# Mutational analysis of a nanobody against an eL8-family protein

The target is the ribosomal protein eL8/eL30/eS12/Gadd45 domain-containing protein of *Halolactibacillus alkaliphilus*.

Target sequence: MSNEQKILNLVGLATRARCAVFGEDQILKTIRNKEAKLVLLASDIGANTGKTLTDKSIYYGIPCRTFVEEAQLSQAVGKSRRVAVAITDAGFAKKMLSLLD

Starting nanobody, numbered sequentially along the chain: QVQLVESGGGPVEAGGSLRLSCAASGRTSSINYMAWFRQAPGKEREFLSVLSWSDGSTSIADSVKGRFTMSRDPAKITVYLQMNGLKPEDTAVYYCAAYRSRPGGGRGYSIQYPDWGQGTQVTVSS

Predicted complex (target, then binder):
């Protein structure tokens, strides 16, 4: 199993455990509150949204990474049009980072 | 490649001050942010501060707010961390980081891992 697929499985688990937040505004709120432990961006996220989430993640010291395209991210969480996710559980975030880094 | 060289660490007495520097060289035109982190023995790396290169604005972690300030010399692609009121708990290796964004090969930003310096030791004695 590829690291990408392992990360996607973890995102799915985090989503079912209510440790994943979607939507630009909601993700920004978790960044400002320091609730976000990792922000994942689809590699095909729109430039404006991608810049906003990246800049705020860096400003608040939250790890931020890109990996798969929107279609793969959406499929992993059983939704559509998901270009970004904030992981709010430190355990999930640490595991995902170890596979990304 | 971006190379980062930290300096200014060393021993200091509690209550004292130090000013750390981090000079960036190499492919510095793509740097959007520079940041300071620290890692005490047996602890995970801790975010301290970040500076946006475009406008010079900074963010400071709550744990050191009021004691640490970050600044830059824009002519030299260099950032500083002024550390005042140092405590034994501030003993750590201090790391500089530089964040580069590459314009995407897709529709959005391609985010790179930050480049890290080798670190400089700060030791605060009582």
């Amino acid at each position: 199993m590829s690291n990408e697929q392992k990360i996607l499985n973890l995102v799915g688990l985090a989503t079912r455990a209510r440790c994943a937040v979607f939507g630009e505004d909601q993700i920004l709120k978790t960044i400002r509150n320091k609730e976000a432990k990792l922000v994942l961006l689809a590699s095909d996220i729109g430039a404006n949204t991608g810049k906003t989430l990246t800049d705020k993640s860096i400003y608040y010291g939250i790890p931020c990474r890109t990996f798969v395209e929107e279609a793969q991210l959406s499929q992993a969480v059983g939704k559509s049009r998901r270009v970004a996710v904030a992981i709010t559980d430190a355990g999930f975030a640490k595991k995902m980072l170890s596979l990304l880094d | 490649q971006v190379q980062l060289v930290e300096s200014g660490g060393g021993p200091v007495e509690a209550g004292g001050s130090l000013r750390l520097s981090c000079a960036a060289s190499g492919r510095t035109s793509s740097i959007n942010y520079m940041a300071w982190f620290r890692q005490a023995p047996g602890k995970e790396r801790e975010f301290l501060s970040v500076l946006s290169w475009s406008d010079g604005s900074t963010s400071i972690a709550d744990s050191v707010k009021g004691r640490f300030t970050m600044s830059r010399d824009p002519a030299k692609i260099t950032v500083y961390l002024q550390m005042n009121g140092l405590k034994p708990e501030d003993t750590a290796v201090y790391y500089c980081a530089a964040y580069r964004s590459r314009p995407g090969g897709g529709r959005g930003y391609s985010i790179q891992y930050p480049d890290w310096g080798q670190g400089t030791q700060v030791t605060v004695s009582s």

All structures and binding changes described here are computed predictions, not experimental observations.

## CDR3 and its neighboring loops

Round 1 pairs G108D with S110P in the binder's CDR3, and the combination is predicted to be unfavorable. In the starting design, Gly108 only grazes the target's Ser43, Asp44 and Ile45, and Ser110 has no consistent partner. The variant cannot be placed reliably on the target, so its contacts offer no explanation. The starting design remains the baseline.

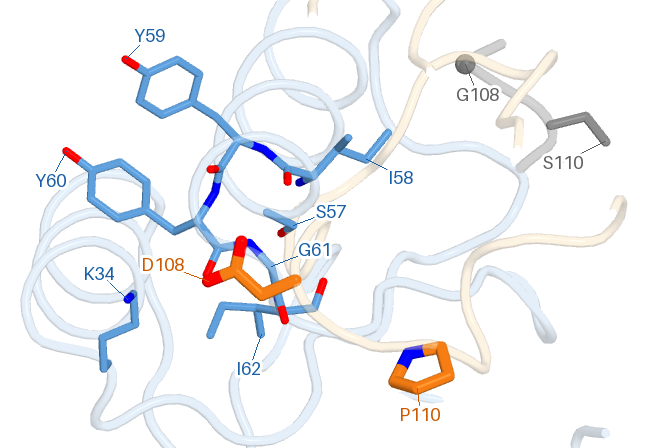
G108D and S110P are overlaid on the earlier pose near target Lys34 and Ser57 to Ile62, with old side chains in gray, new ones in orange and target residues in blue. Here and below, any dashes link polar atoms that lie close in one sampled model; the text follows the consensus of the predictions, so the two can differ.

When round 2 puts Y33F and V50Y into the binder, predicted affinity falls sharply. Tyr33 in CDR1 hydrogen-bonds to the target's Asp55 and lies against both Asp55 and Ile58, while Val50 in CDR2 rests on target Ile58 and Tyr59. Phenylalanine lacks the tyrosine hydroxyl, and a ring at position 50 may crowd a site suited to valine. Either could explain why no dependable pose emerges, and neither is kept.

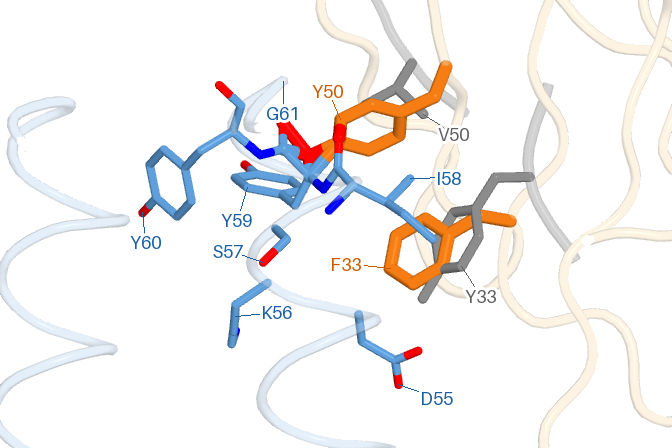
Y33F and V50Y are shown beside target Asp55, Ile58 and Tyr59.

Round 3 combines R107Q, S110P and I111A, which together seem to hurt modelled binding badly. Of the binder residues replaced, only Ile111 makes a firm contact, with target Thr66; Arg107 merely brushes Ser43 and Asp44. Alanine may be too short to reach Thr66, but the pose is uncertain and the three effects cannot be separated. The baseline stands.

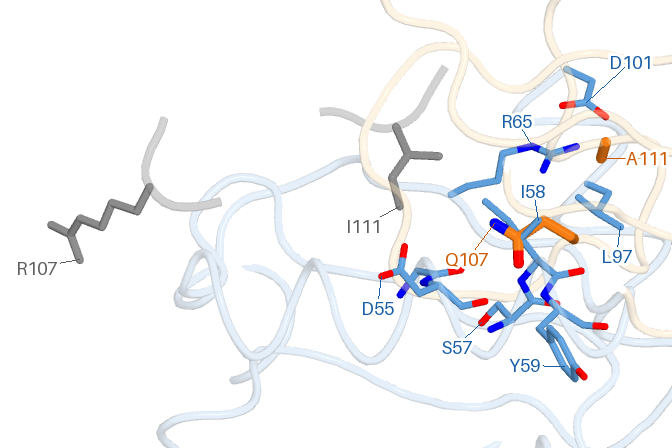
R107Q and I111A are overlaid on the earlier pose, with target Thr54, Ile58 and Arg65 among the residues drawn.

Round 4 introduces S110P with Y113T, and predicted binding improves greatly. The binder's Tyr113 had lain against target Arg65 and Asp101, with hydrogen bonds to Leu100 and Asp101, whereas Thr113 only skims Arg65. In exchange, Pro110 meets target Thr54, and the binder's Gln112 settles against Arg65 and hydrogen-bonds to Thr66, including its backbone. A smaller residue at 113 and a stiffer backbone at 110 may together let the loop seat itself along this strand. The pair enters the baseline.

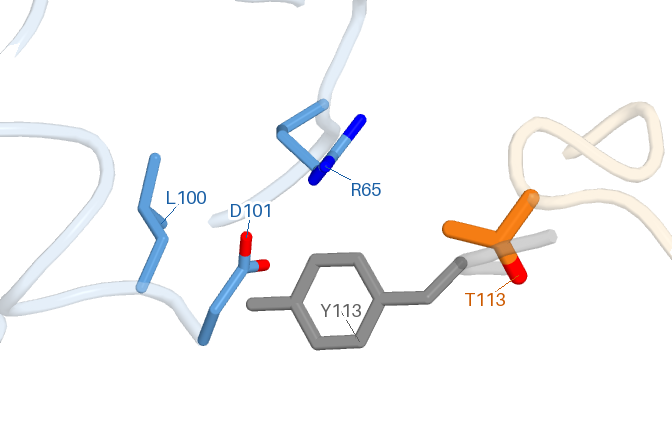
Y113T is shown with target Arg65, Leu100 and Asp101.

In round 5, Y33R with G108A is predicted to be strongly unfavorable. The binder's Gly108 has no stable contact to lose, but Tyr33 engages both Asp55 and Ile58 of the target. Arginine could in principle pair with the aspartate, yet it may be a poor substitute for a flat ring against isoleucine. The variant has no trustworthy pose in which to test this, and is discarded.

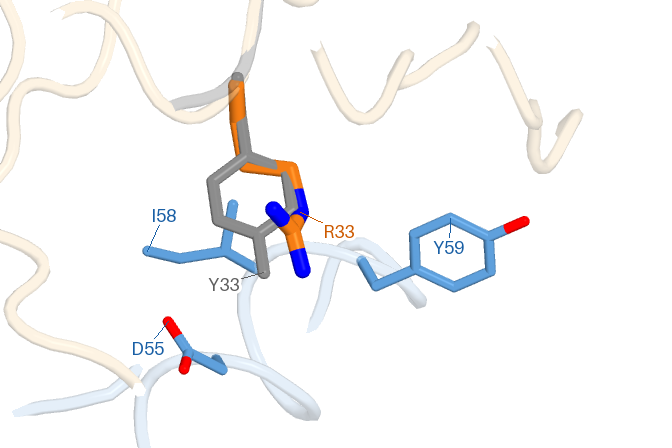
Y33R is overlaid on the earlier pose beside target Asp55, Ile58 and Tyr59.

With G108R and P110G in round 6, expected affinity drops steeply, and the binding geometry is again unresolved. Glycine removes the proline ring that touched target Thr54 and probably loosens CDR3, while arginine may bring positive charge too near target Lys51. Both mutations are set aside.

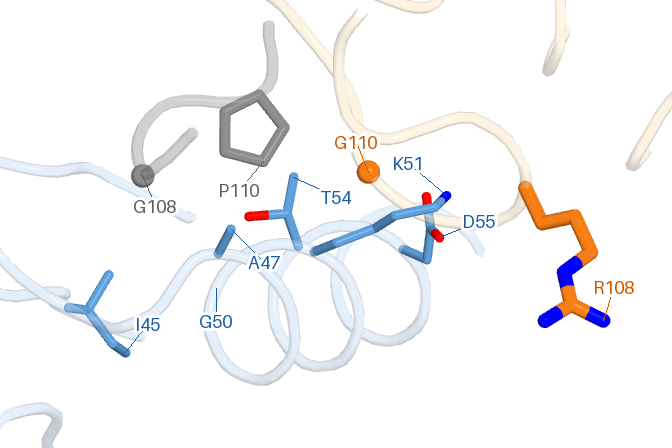
G108R and P110G are overlaid on the earlier pose near target Gly50, Lys51, Thr54 and Asp55.

Round 7 brings together S30G, G108D and I111A, which appear to help predicted binding. The binder's Asp108 gains a backbone hydrogen bond to target Lys51, although Pro110 loses its contact with Thr54. Position 30 stays out of steady contact, and position 111 only grazes target Ile58 before and after. G108D and I111A each belonged to a weaker variant earlier, so their effects may depend on the surrounding loop. All three are carried forward.

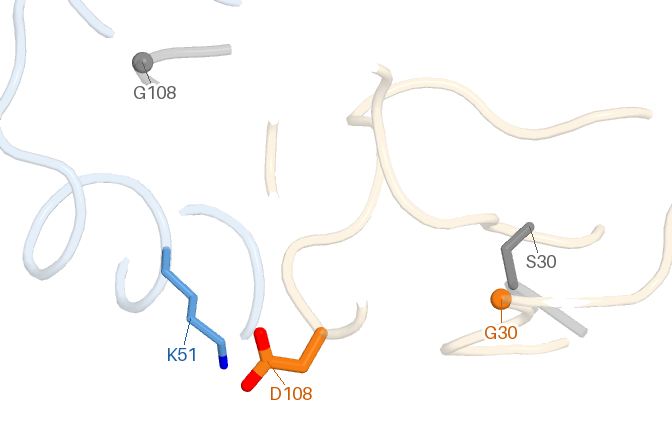
G108D and S30G are shown with target Lys51, the old binder overlaid on the new pose.

## CDR3 along the target's helix and strand

Round 8 tests Q112F, and modelled binding deteriorates markedly. The binder's Gln112 hydrogen-bonds to target Thr54 and Thr66 and lies along Cys64 and Arg65. Phenylalanine has no side-chain donor or acceptor and instead rests on Thr54 and Ile58. The pose shifts, costing the salt bridge from binder Asp62 to target Lys34 and some packing by Tyr109 and Pro110. The glutamine amide probably holds the loop in register, and it is retained.

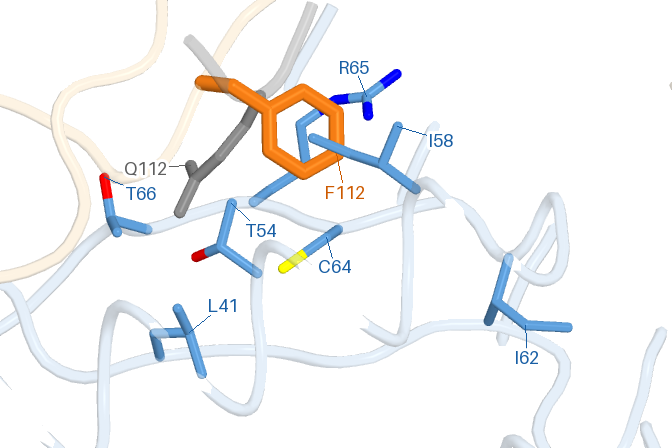
Q112F is shown among target Thr54, Ile58, Cys64, Arg65 and Thr66.

P110Y, in round 9, is computed to be highly unfavorable. In the current baseline, Pro110 sits against target Asp55 and Ile58. Tyrosine spreads over Lys51, Thr54 and Asp55 and hydrogen-bonds to the last, while the binder's Arg107 reaches target Ser43. However, position 110 leaves Ile58, and the neighboring Tyr109 loses its packing on target Gly50 and Thr54. The added contacts apparently do not compensate for a compact residue that shapes the loop, so proline stays.

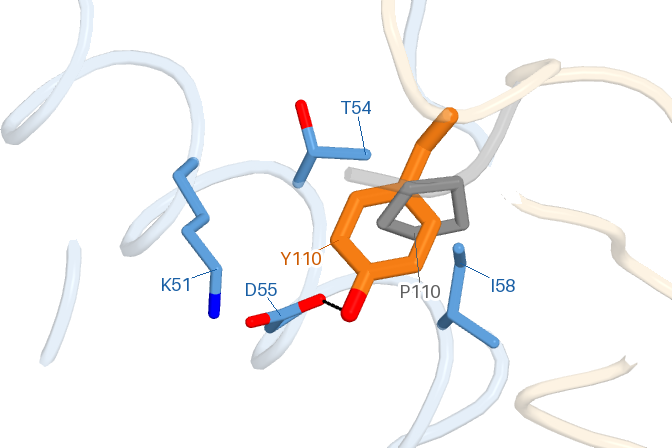
P110Y is shown against target Lys51, Thr54, Asp55 and Ile58.

When round 10 restores glycine through D108G, predicted affinity falls a long way. The backbone hydrogen bond to target Lys51 fades to a glancing contact. Elsewhere, binder Val50 gains packing on target Ile58, but Glu44 and Thr113 lose theirs on target Lys94 and Arg65. This reversion isolates a contribution from Asp108, which is kept. Since the bond involves its backbone, aspartate may act by restraining the loop, perhaps aided by its charge near the lysine.

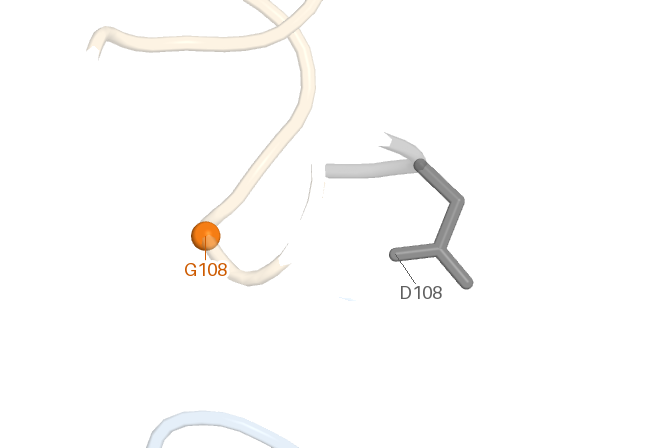
D108G is shown with the old binder overlaid on the new pose and no target residue near enough to be drawn.

## Around target Ile58 and Arg65

Y33L, in round 11, seems to damage modelled binding severely and yields no credible pose. Leucine remains hydrophobic, but cannot reproduce the hydrogen bond from the binder's Tyr33 to target Asp55. In line with the variants containing phenylalanine and arginine, this suggests a need for both a ring against Ile58 and a hydroxyl for Asp55. Tyrosine remains.

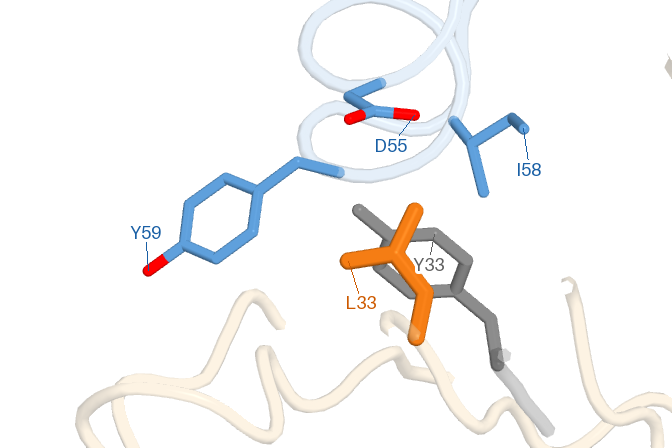
Y33L is shown beside target Asp55, Ile58 and Tyr59.

Round 12 makes T113N, and predicted binding is much poorer than in the baseline. The binder's Thr113 now packs against target Arg65, whereas asparagine only brushes Arg65 and Asp101. The binder also shifts, losing the Asp62 salt bridge to target Lys34 and the packing of Glu44 on Lys94 and Pro110 on Asp55. Threonine's short, branched shape may fit this position better than an amide, and it is preserved.

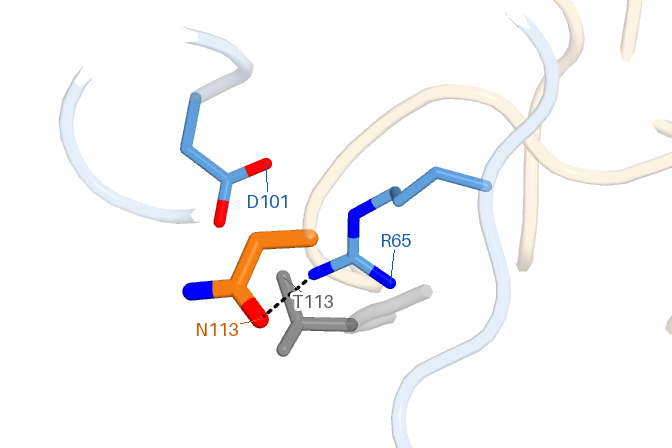
T113N is shown with target Arg65 and Asp101, the old binder overlaid on the new pose.

The prediction for Y99W in round 13 is strongly unfavorable. Both rings contact target Ile58, so the differences lie elsewhere: binder Asp62 loses target Lys34, Tyr109 loses Gly50, and Thr113 loses Arg65. The larger indole may disturb how the rest of the binder sits. The baseline keeps Tyr99.

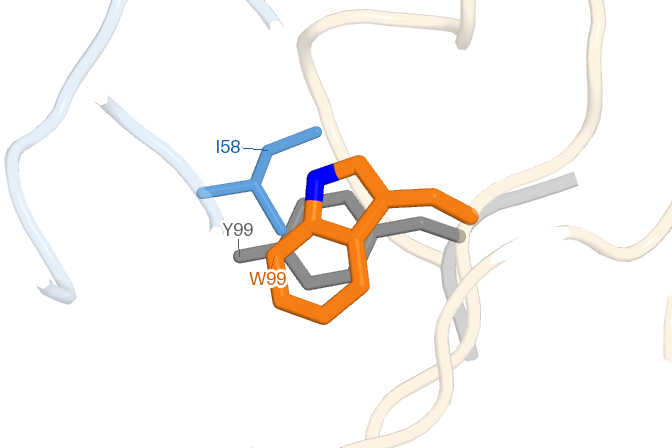
Y99W is shown against target Ile58.

## CDR3 and the CDR2 contact with target Tyr59

When R107Q enters the binder alone in round 14, predicted affinity rises. Neither arginine nor glutamine holds a steady contact with the target, so the contacts do not explain the gain. Removing a positive charge might ease the approach to a surface bearing lysines and arginines. The mutation joins the baseline.

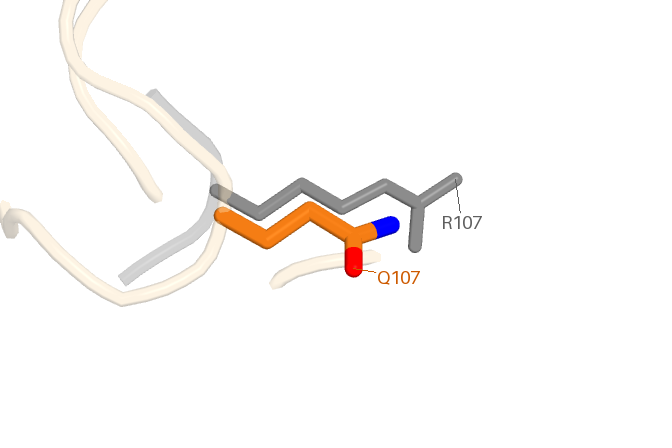
R107Q is shown with no target residue close enough to be drawn.

Round 15 pairs Y109D with T113S, which appears to hurt computed binding heavily. The binder's Tyr109 covers target Gly50 and Lys51 and hydrogen-bonds to the Lys51 backbone. Aspartate gives up that broad ring, and serine lacks the methyl group that may help Thr113 pack on target Arg65. With no reliable pose, the loss cannot be apportioned, and both are dropped.

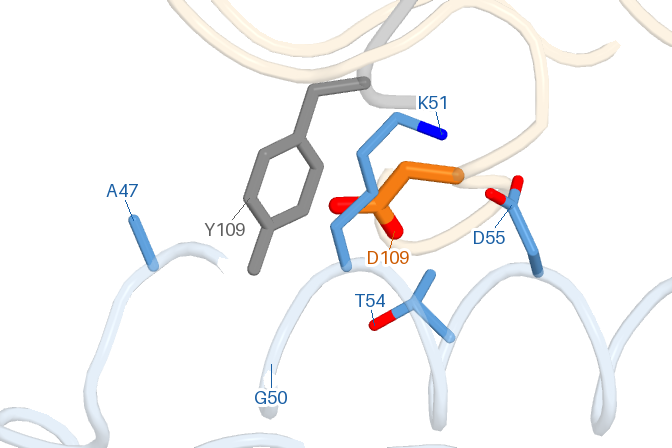
Y109D is overlaid on the earlier pose near target Gly50, Lys51 and Thr54.

With S52N in round 16, predicted binding persists essentially unchanged. Serine and asparagine alike make only a marginal contact with target Tyr59, consistent with a peripheral position that accepts either small polar residue. The baseline keeps serine.

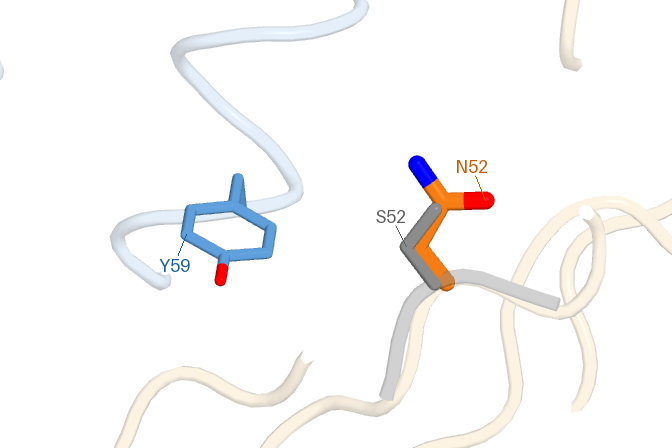
S52N is shown next to target Tyr59.

In round 17, S59P is predicted to be unfavorable. The binder's Ser59 both packs against target Tyr59 and hydrogen-bonds to its backbone. Proline preserves the packing but has neither a hydroxyl nor a backbone NH to donate, and the adjacent binder Thr58 also loses its backbone bond to Tyr59. These polar links probably secure CDR2, and serine is retained.

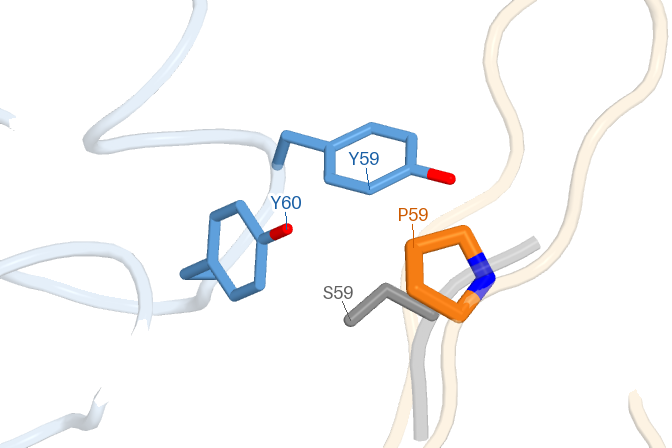
S59P is shown beside target Tyr59 and Tyr60.

## The interface as a whole

The best design is the round 14 variant, carrying S30G, R107Q, G108D, S110P, I111A and Y113T. It is predicted to bind far better than the starting nanobody, with a confidently modelled interface.

Its sequence is: QVQLVESGGGPVEAGGSLRLSCAASGRTSGINYMAWFRQAPGKEREFLSVLSWSDGSTSIADSVKGRFTMSRDPAKITVYLQMNGLKPEDTAVYYCAAYRSRPGGGQDYPAQTPDWGQGTQVTVSS

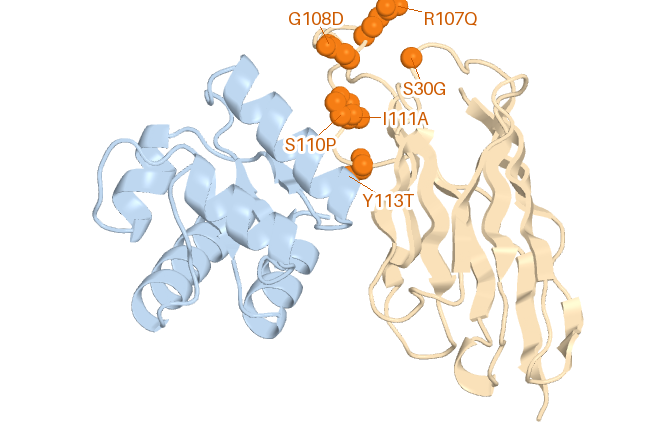
The whole complex is shown with the target in pale blue, the binder in pale orange and the side chains that differ from the start as orange spheres.

Along the target helix from Gly50 to Tyr60, the predictions favor tyrosines at three binder positions: 33 to bridge Asp55 and Ile58, 99 to rest on Ile58, and 109 to cover Gly50 and Lys51, although 109 was never changed alone. They also favor aspartate at 108 beside Lys51, a compact proline at 110, and a hydrogen-bonding serine at 59 facing target Tyr59. On the adjoining strand, they favor glutamine at 112 to bond with Thr66 and threonine at 113 against Arg65. In the modelled framework, acidic Glu44 and Asp62 pair with target Lys94 and Lys34, and Phe47 lies on Tyr60 and Gly61, though none of the three was mutated.

The predictions argue against larger aromatic residues at binder positions 99, 110 and 112, against removing the hydrogen-bonding groups at 33, 59 and 112, and against glycine at 108 or arginine at 107 in this loop. They favor side chains that keep CDR3 seated across both helix and strand over those that add a local contact at their neighbors' expense.